# Nanobody edits against an eL8/eL30/eS12/Gadd45 domain protein

The target is a ribosomal protein eL8/eL30/eS12/Gadd45 domain-containing protein from Selenomonadaceae.

Target sequence: MDARMESRIENLLSMAARARRIVSGAFMAEETLRKGRGKYLLLAADAAEETKRKFLDMAERDRVPHVELMTTERLGRCLGKEYRAVAVLIDSGFAERLGAYLHEISTGVD

Starting nanobody, numbered sequentially along the chain: EVQLVESGGGVVQPGGSLRLSCVASRIRIRNYITAWYRQTPGNQRDWLATIISASETYYADSVKGRFTVSRDNAKNTVYLQMNSLRPEDTALYYCRDVYKSYWGQGTLVTVSS

Every structure and effect reported here comes from computational prediction, not from measurement.

## CDR3 and the end of CDR2

What does p.Ser101Asn do in the binder's CDR3? It brings a predicted gain and becomes the running best. Serine has no consistent partner, and the longer asparagine only grazes the target's Met1, too little to explain the gain.

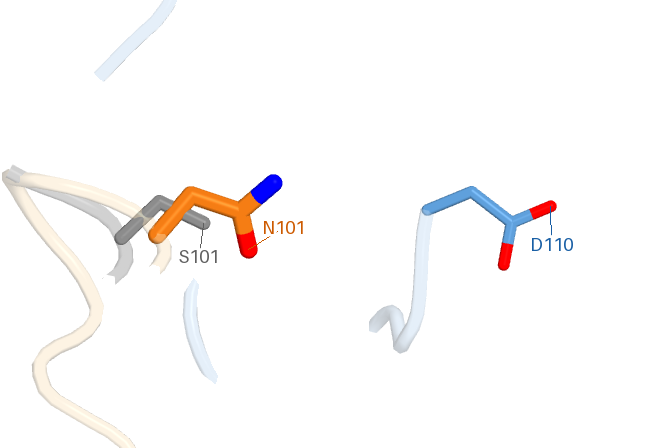
The p.Ser101Asn edit with target Asp110, showing the old side chain in gray, the new in orange and target residues in blue. Throughout, dashed lines are the polar contacts of just the one model drawn; the description keeps to bonds found in a majority of the models.

How does p.Tyr58Arg fare in CDR2? The variant is expected to be a weaker binder and is dropped. Both side chains lie against the target's His103, but a flat aromatic ring probably suits histidine better than a flexible, positive chain does.

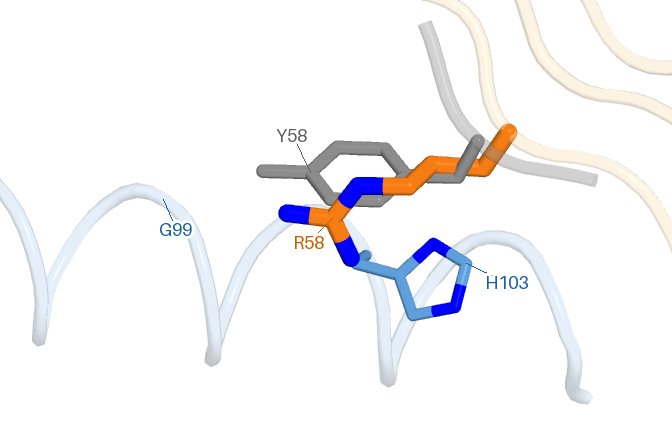
The p.Tyr58Arg edit with target Gly99 and His103.

What follows from p.Val98Glu in CDR3? The predicted loss is large, so valine stays. It rests against the target's Ile105 and Ser106, whereas the glutamate variant cannot be placed reliably on the target. Burying a charge beside isoleucine is a likely cost.

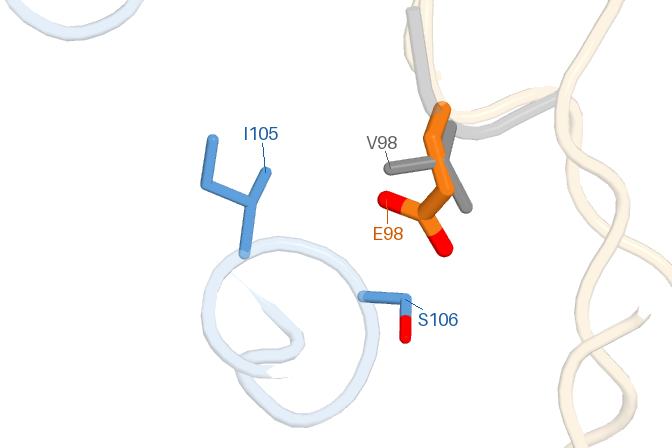
The p.Val98Glu variant overlaid on the earlier design's pose, with target Ile105 and Ser106.

## CDR2 and the start of CDR1

What happens with p.Ile52Phe in CDR2? It is predicted to impair binding and is set aside. Isoleucine touches the target's Leu102, and phenylalanine reaches His103 as well. Binder Asn31 and Tyr37 gain contacts, but binder Ile33 leaves target Val67 and binder Glu56 leaves target Tyr40. The ring may be pushing its neighbours out of place.

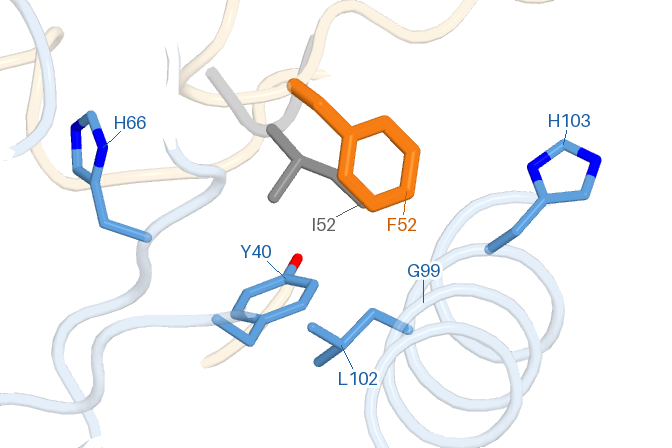
The p.Ile52Phe edit with target Tyr40, His66, Gly99, Leu102 and His103.

Does p.Arg28Asn in CDR1 change anything? Predicted binding is about the same, and arginine remains. Its salt bridge to the target's Glu49 gives way to a faint touch, suggesting that this charge pair contributes little.

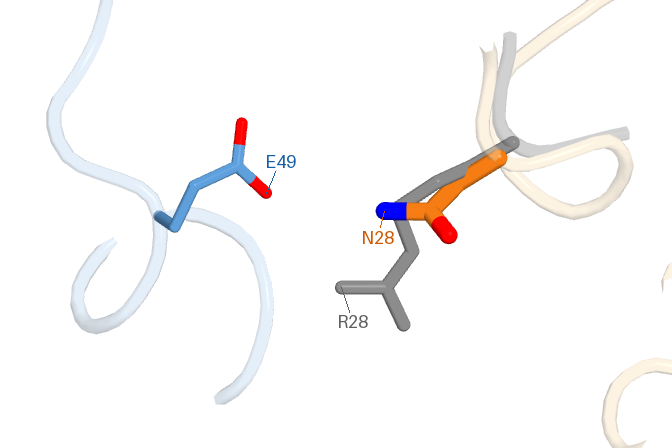
The p.Arg28Asn edit with target Glu49.

What is the effect of p.Thr50Arg in CDR2? The predicted effect is strongly negative, and the edit is discarded. Threonine sits against the target's Ser106 and hydrogen-bonds to it. With arginine, no dependable binding arrangement emerges, perhaps because so long a chain cannot fit there.

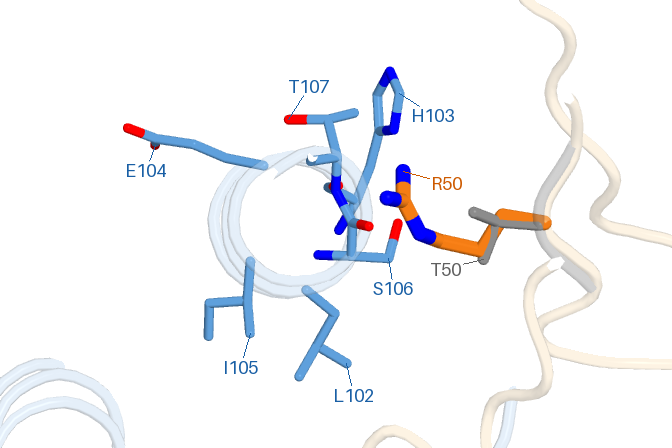
The p.Thr50Arg variant overlaid on the earlier design's pose, with target Leu102 through Thr107.

## CDR3 and CDR2

How does p.Lys100Arg in CDR3 compare? It is predicted to improve binding and joins Asn101 in the running best. Lysine only brushes the target's Met1, while arginine forms a salt bridge with the target's Glu68. The charge is unchanged, so arginine's reach and broad hydrogen-bonding tip may make the difference.

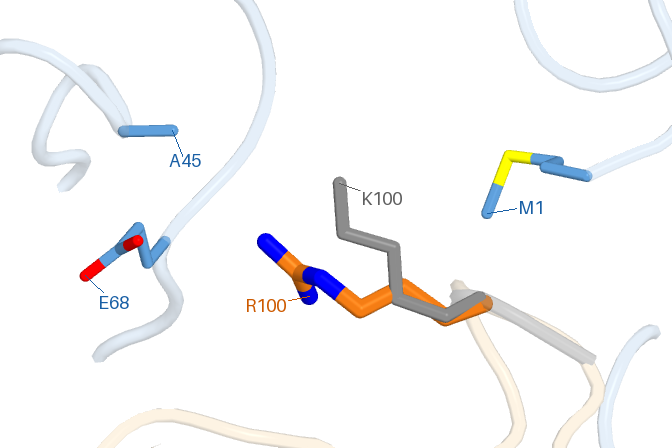
The p.Lys100Arg edit with target Met1, Ala45 and Glu68.

What about p.Arg96Tyr, also in CDR3? The result is a predicted loss, so arginine is retained. Tyrosine preserves the contact with the target's Val109 but lacks the hydrogen bond to the backbone of Gly108. That bond may help hold the target's C-terminal tail.

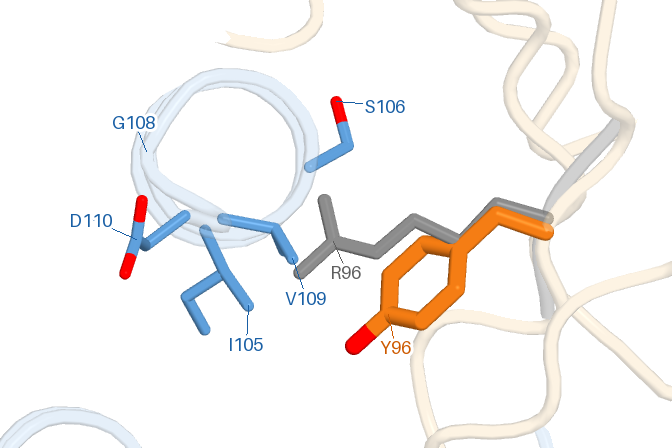
The p.Arg96Tyr edit with target Ile105, Ser106, Gly108, Val109 and Asp110.

What does p.Thr50Pro do in CDR2? This variant is expected to be a much weaker binder and is not kept. Threonine's bond to the target's Ser106 gives way to a complex too uncertain to interpret. Proline has no hydroxyl and can distort the backbone. Together with the arginine result, this suggests a need for a small, polar side chain.

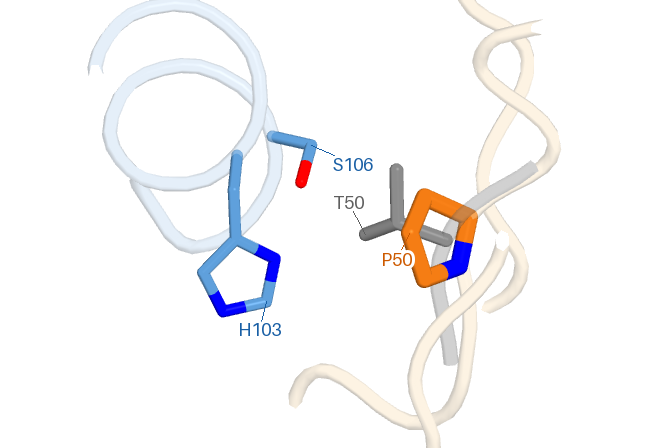
The p.Thr50Pro edit with target His103 and Ser106.

How does p.Ile52Phe behave now that the binder carries Arg100? The predicted loss is large, and isoleucine stays. The ring again adds the target's His103 to Leu102, and binder Arg96 gains a hydrogen bond to the backbone of target Ile105. However, binder Ile33 loses target Val67, binder Glu56 its bond to target Tyr40, and binder Asn73 its bond to target Glu60. Both phenylalanine variants thus point to crowding.

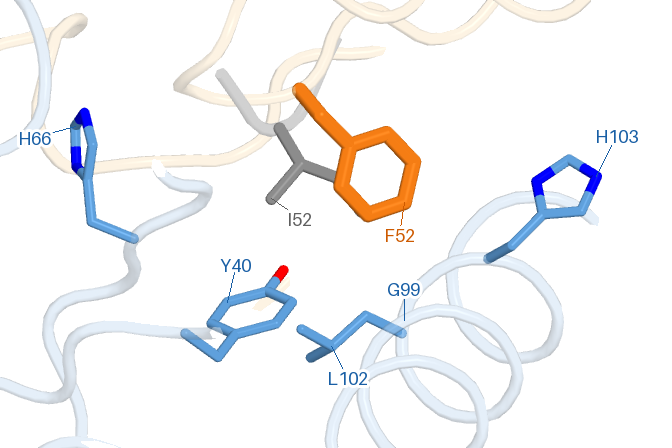
The p.Ile52Phe edit with target Tyr40, His66, Gly99, Leu102 and His103.

## CDR1 and the middle of CDR2

What comes of p.Asn31Gly in CDR1? It gives a large predicted gain and is carried into the running best. Asparagine touches the target's Leu56 and Glu68 and hydrogen-bonds to the latter. Glycine keeps only the backbone-to-backbone hydrogen bond with Glu68, and the salt bridge from binder Arg100 to Glu68 also disappears. Lost contacts do not explain a gain, but glycine may let the loop settle against the target's strand with less strain.

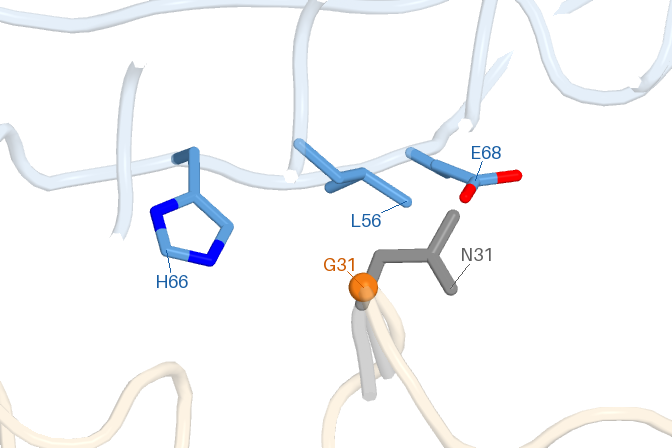
The p.Asn31Gly edit with target Leu56, His66 and Glu68.

Does p.Ser53Asn in CDR2 matter? The predicted effect is neutral, so serine remains. Asparagine keeps the contact with the target's His66 and adds a hydrogen bond to its backbone, while binder Glu56 gains contact with target Pro65. The new bond may merely replace one to water.

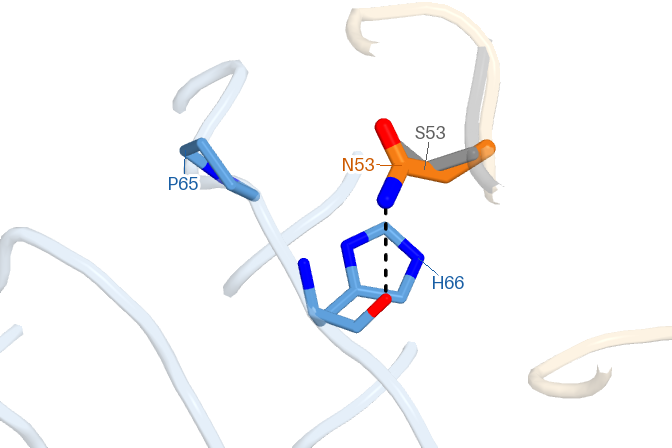
The p.Ser53Asn edit with target Pro65 and His66.

Where does p.Arg28Pro in CDR1 lead? Binding is predicted to stay roughly level, and the edit is not adopted. In the running best, arginine forms salt bridges with the target's Glu49 and Glu68 but also lies near its positive Lys52. Proline has no lasting contact. As with asparagine here, the arginine appears dispensable.

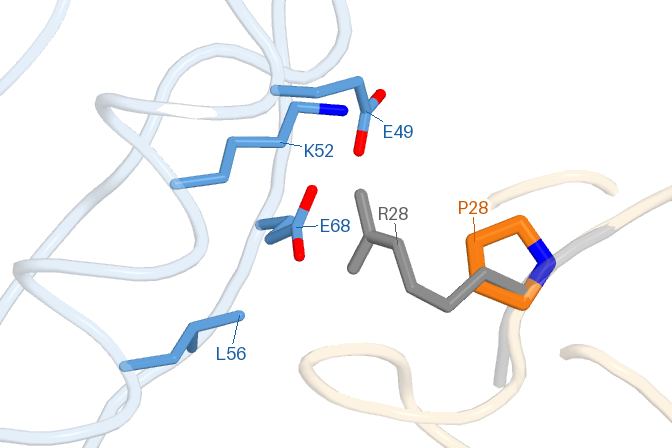
The p.Arg28Pro edit with target Glu49, Lys52, Leu56 and Glu68.

How does p.Gly31His fare in the same loop? It is predicted to impair binding greatly, so glycine stays. Histidine keeps the backbone bond to the target's Glu68, adds another hydrogen bond to it, and presses against Lys52, Leu56 and Glu68. Binder Arg28 loses its bridge to Glu68 and moves away from Lys52. Both asparagine and histidine touch more of the target than glycine yet fare worse, suggesting little room for a side chain.

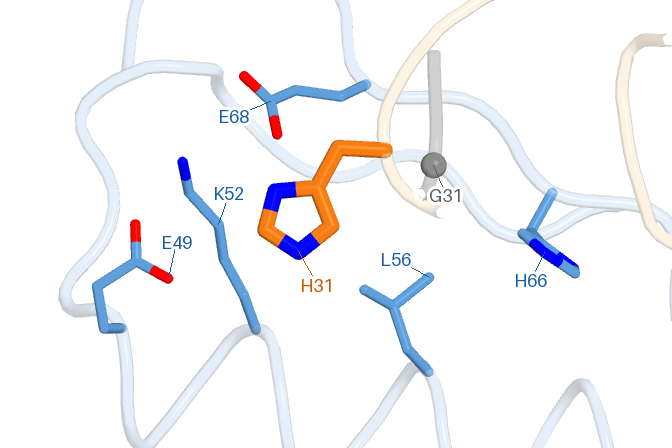
The p.Gly31His edit with target Glu49, Lys52, Leu56, His66 and Glu68.

What does the neighbouring p.Arg30Tyr bring? The predicted effect is negative, and arginine is kept. Tyrosine still lies on the target's Leu56, but a hydrogen bond to Asp57 replaces the salt bridges to Asp57 and Glu60. Binder Arg71 now pairs with Glu60, while binder Asn73 lets go of it. This acidic patch on the target's helix seems to prefer a positive charge at position 30.

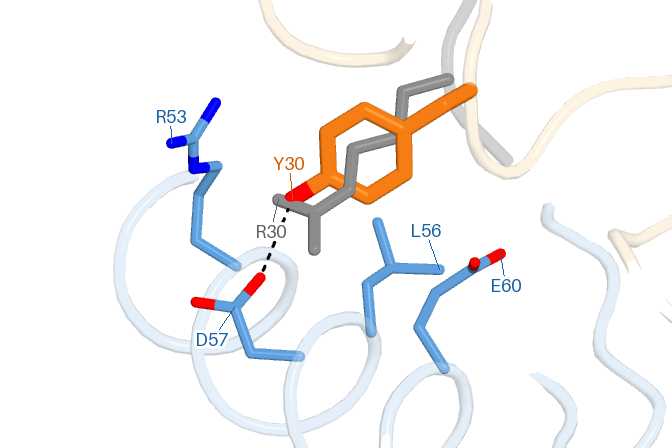
The p.Arg30Tyr edit with target Arg53, Leu56, Asp57 and Glu60.

What happens with p.Ser55Asn in CDR2? No real change in binding is predicted, and serine stays. Either residue only skims the target's Arg63, as expected at the rim of an interface. A new contact between binder Tyr32 and target Ala45 brings no evident benefit.

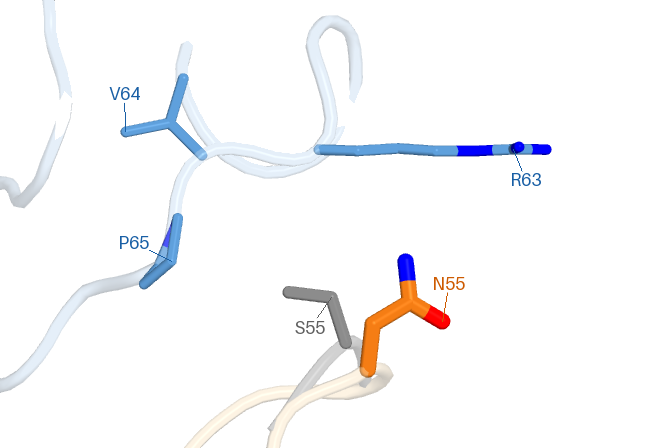
The p.Ser55Asn edit with target Arg63, Val64 and Pro65.

What is the effect of p.Tyr32Gly in CDR1? The variant is expected to bind about as well and is not taken forward. Tyrosine lies against the target's Glu68 and hydrogen-bonds to it, whereas glycine makes no persistent contact. Those interactions apparently add little overall.

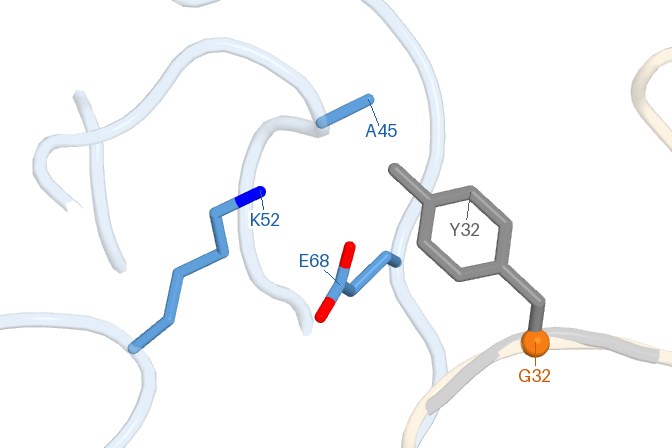
The p.Tyr32Gly edit with target Ala45, Lys52 and Glu68.

## What this target wants from a binder

The best design overall carries p.Asn31Gly/p.Lys100Arg/p.Ser101Asn and is expected to be a much stronger binder than the starting nanobody.

Its sequence: EVQLVESGGGVVQPGGSLRLSCVASRIRIRGYITAWYRQTPGNQRDWLATIISASETYYADSVKGRFTVSRDNAKNTVYLQMNSLRPEDTALYYCRDVYRNYWGQGTLVTVSS

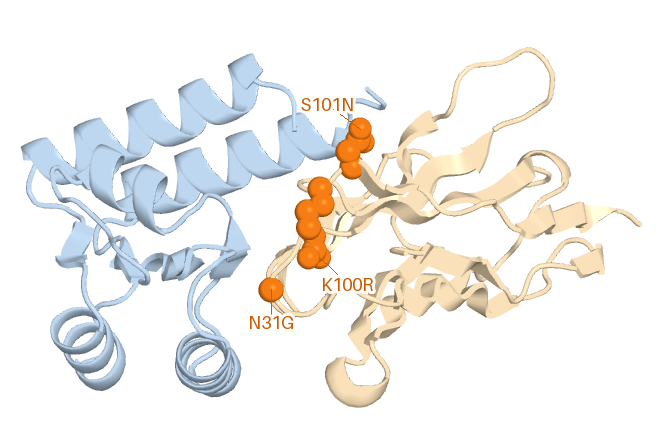
The final complex, with the target pale blue, the binder pale orange and side chains that differ from the start as orange spheres.

Along the target's C-terminal helix and tail, the predictions favor small, polar Thr50 against Ser106, compact hydrophobic Val98 against Ile105, and aromatic Tyr58 against His103. They also favor branched Ile52 against target Leu102, and Arg96 bonding to the tail's backbone.

In CDR1, they favor Arg30 facing the target's Asp57 and Glu60, and Gly31 pairing with the backbone of Glu68. In CDR3, they favor Arg100 and Asn101, although the final contacts explain neither. Binder Ile33, Tyr37, Trp47 and Tyr99 also line the modelled interface but are untested. Positions 28, 32, 53 and 55 tolerate the edits tried.

The predictions argue against an acid at binder position 98, arginine or proline at 50, added bulk at 31 or 52, arginine at 58, and tyrosine at 30 or 96. Here, a close fit appears to matter more than extra contacts.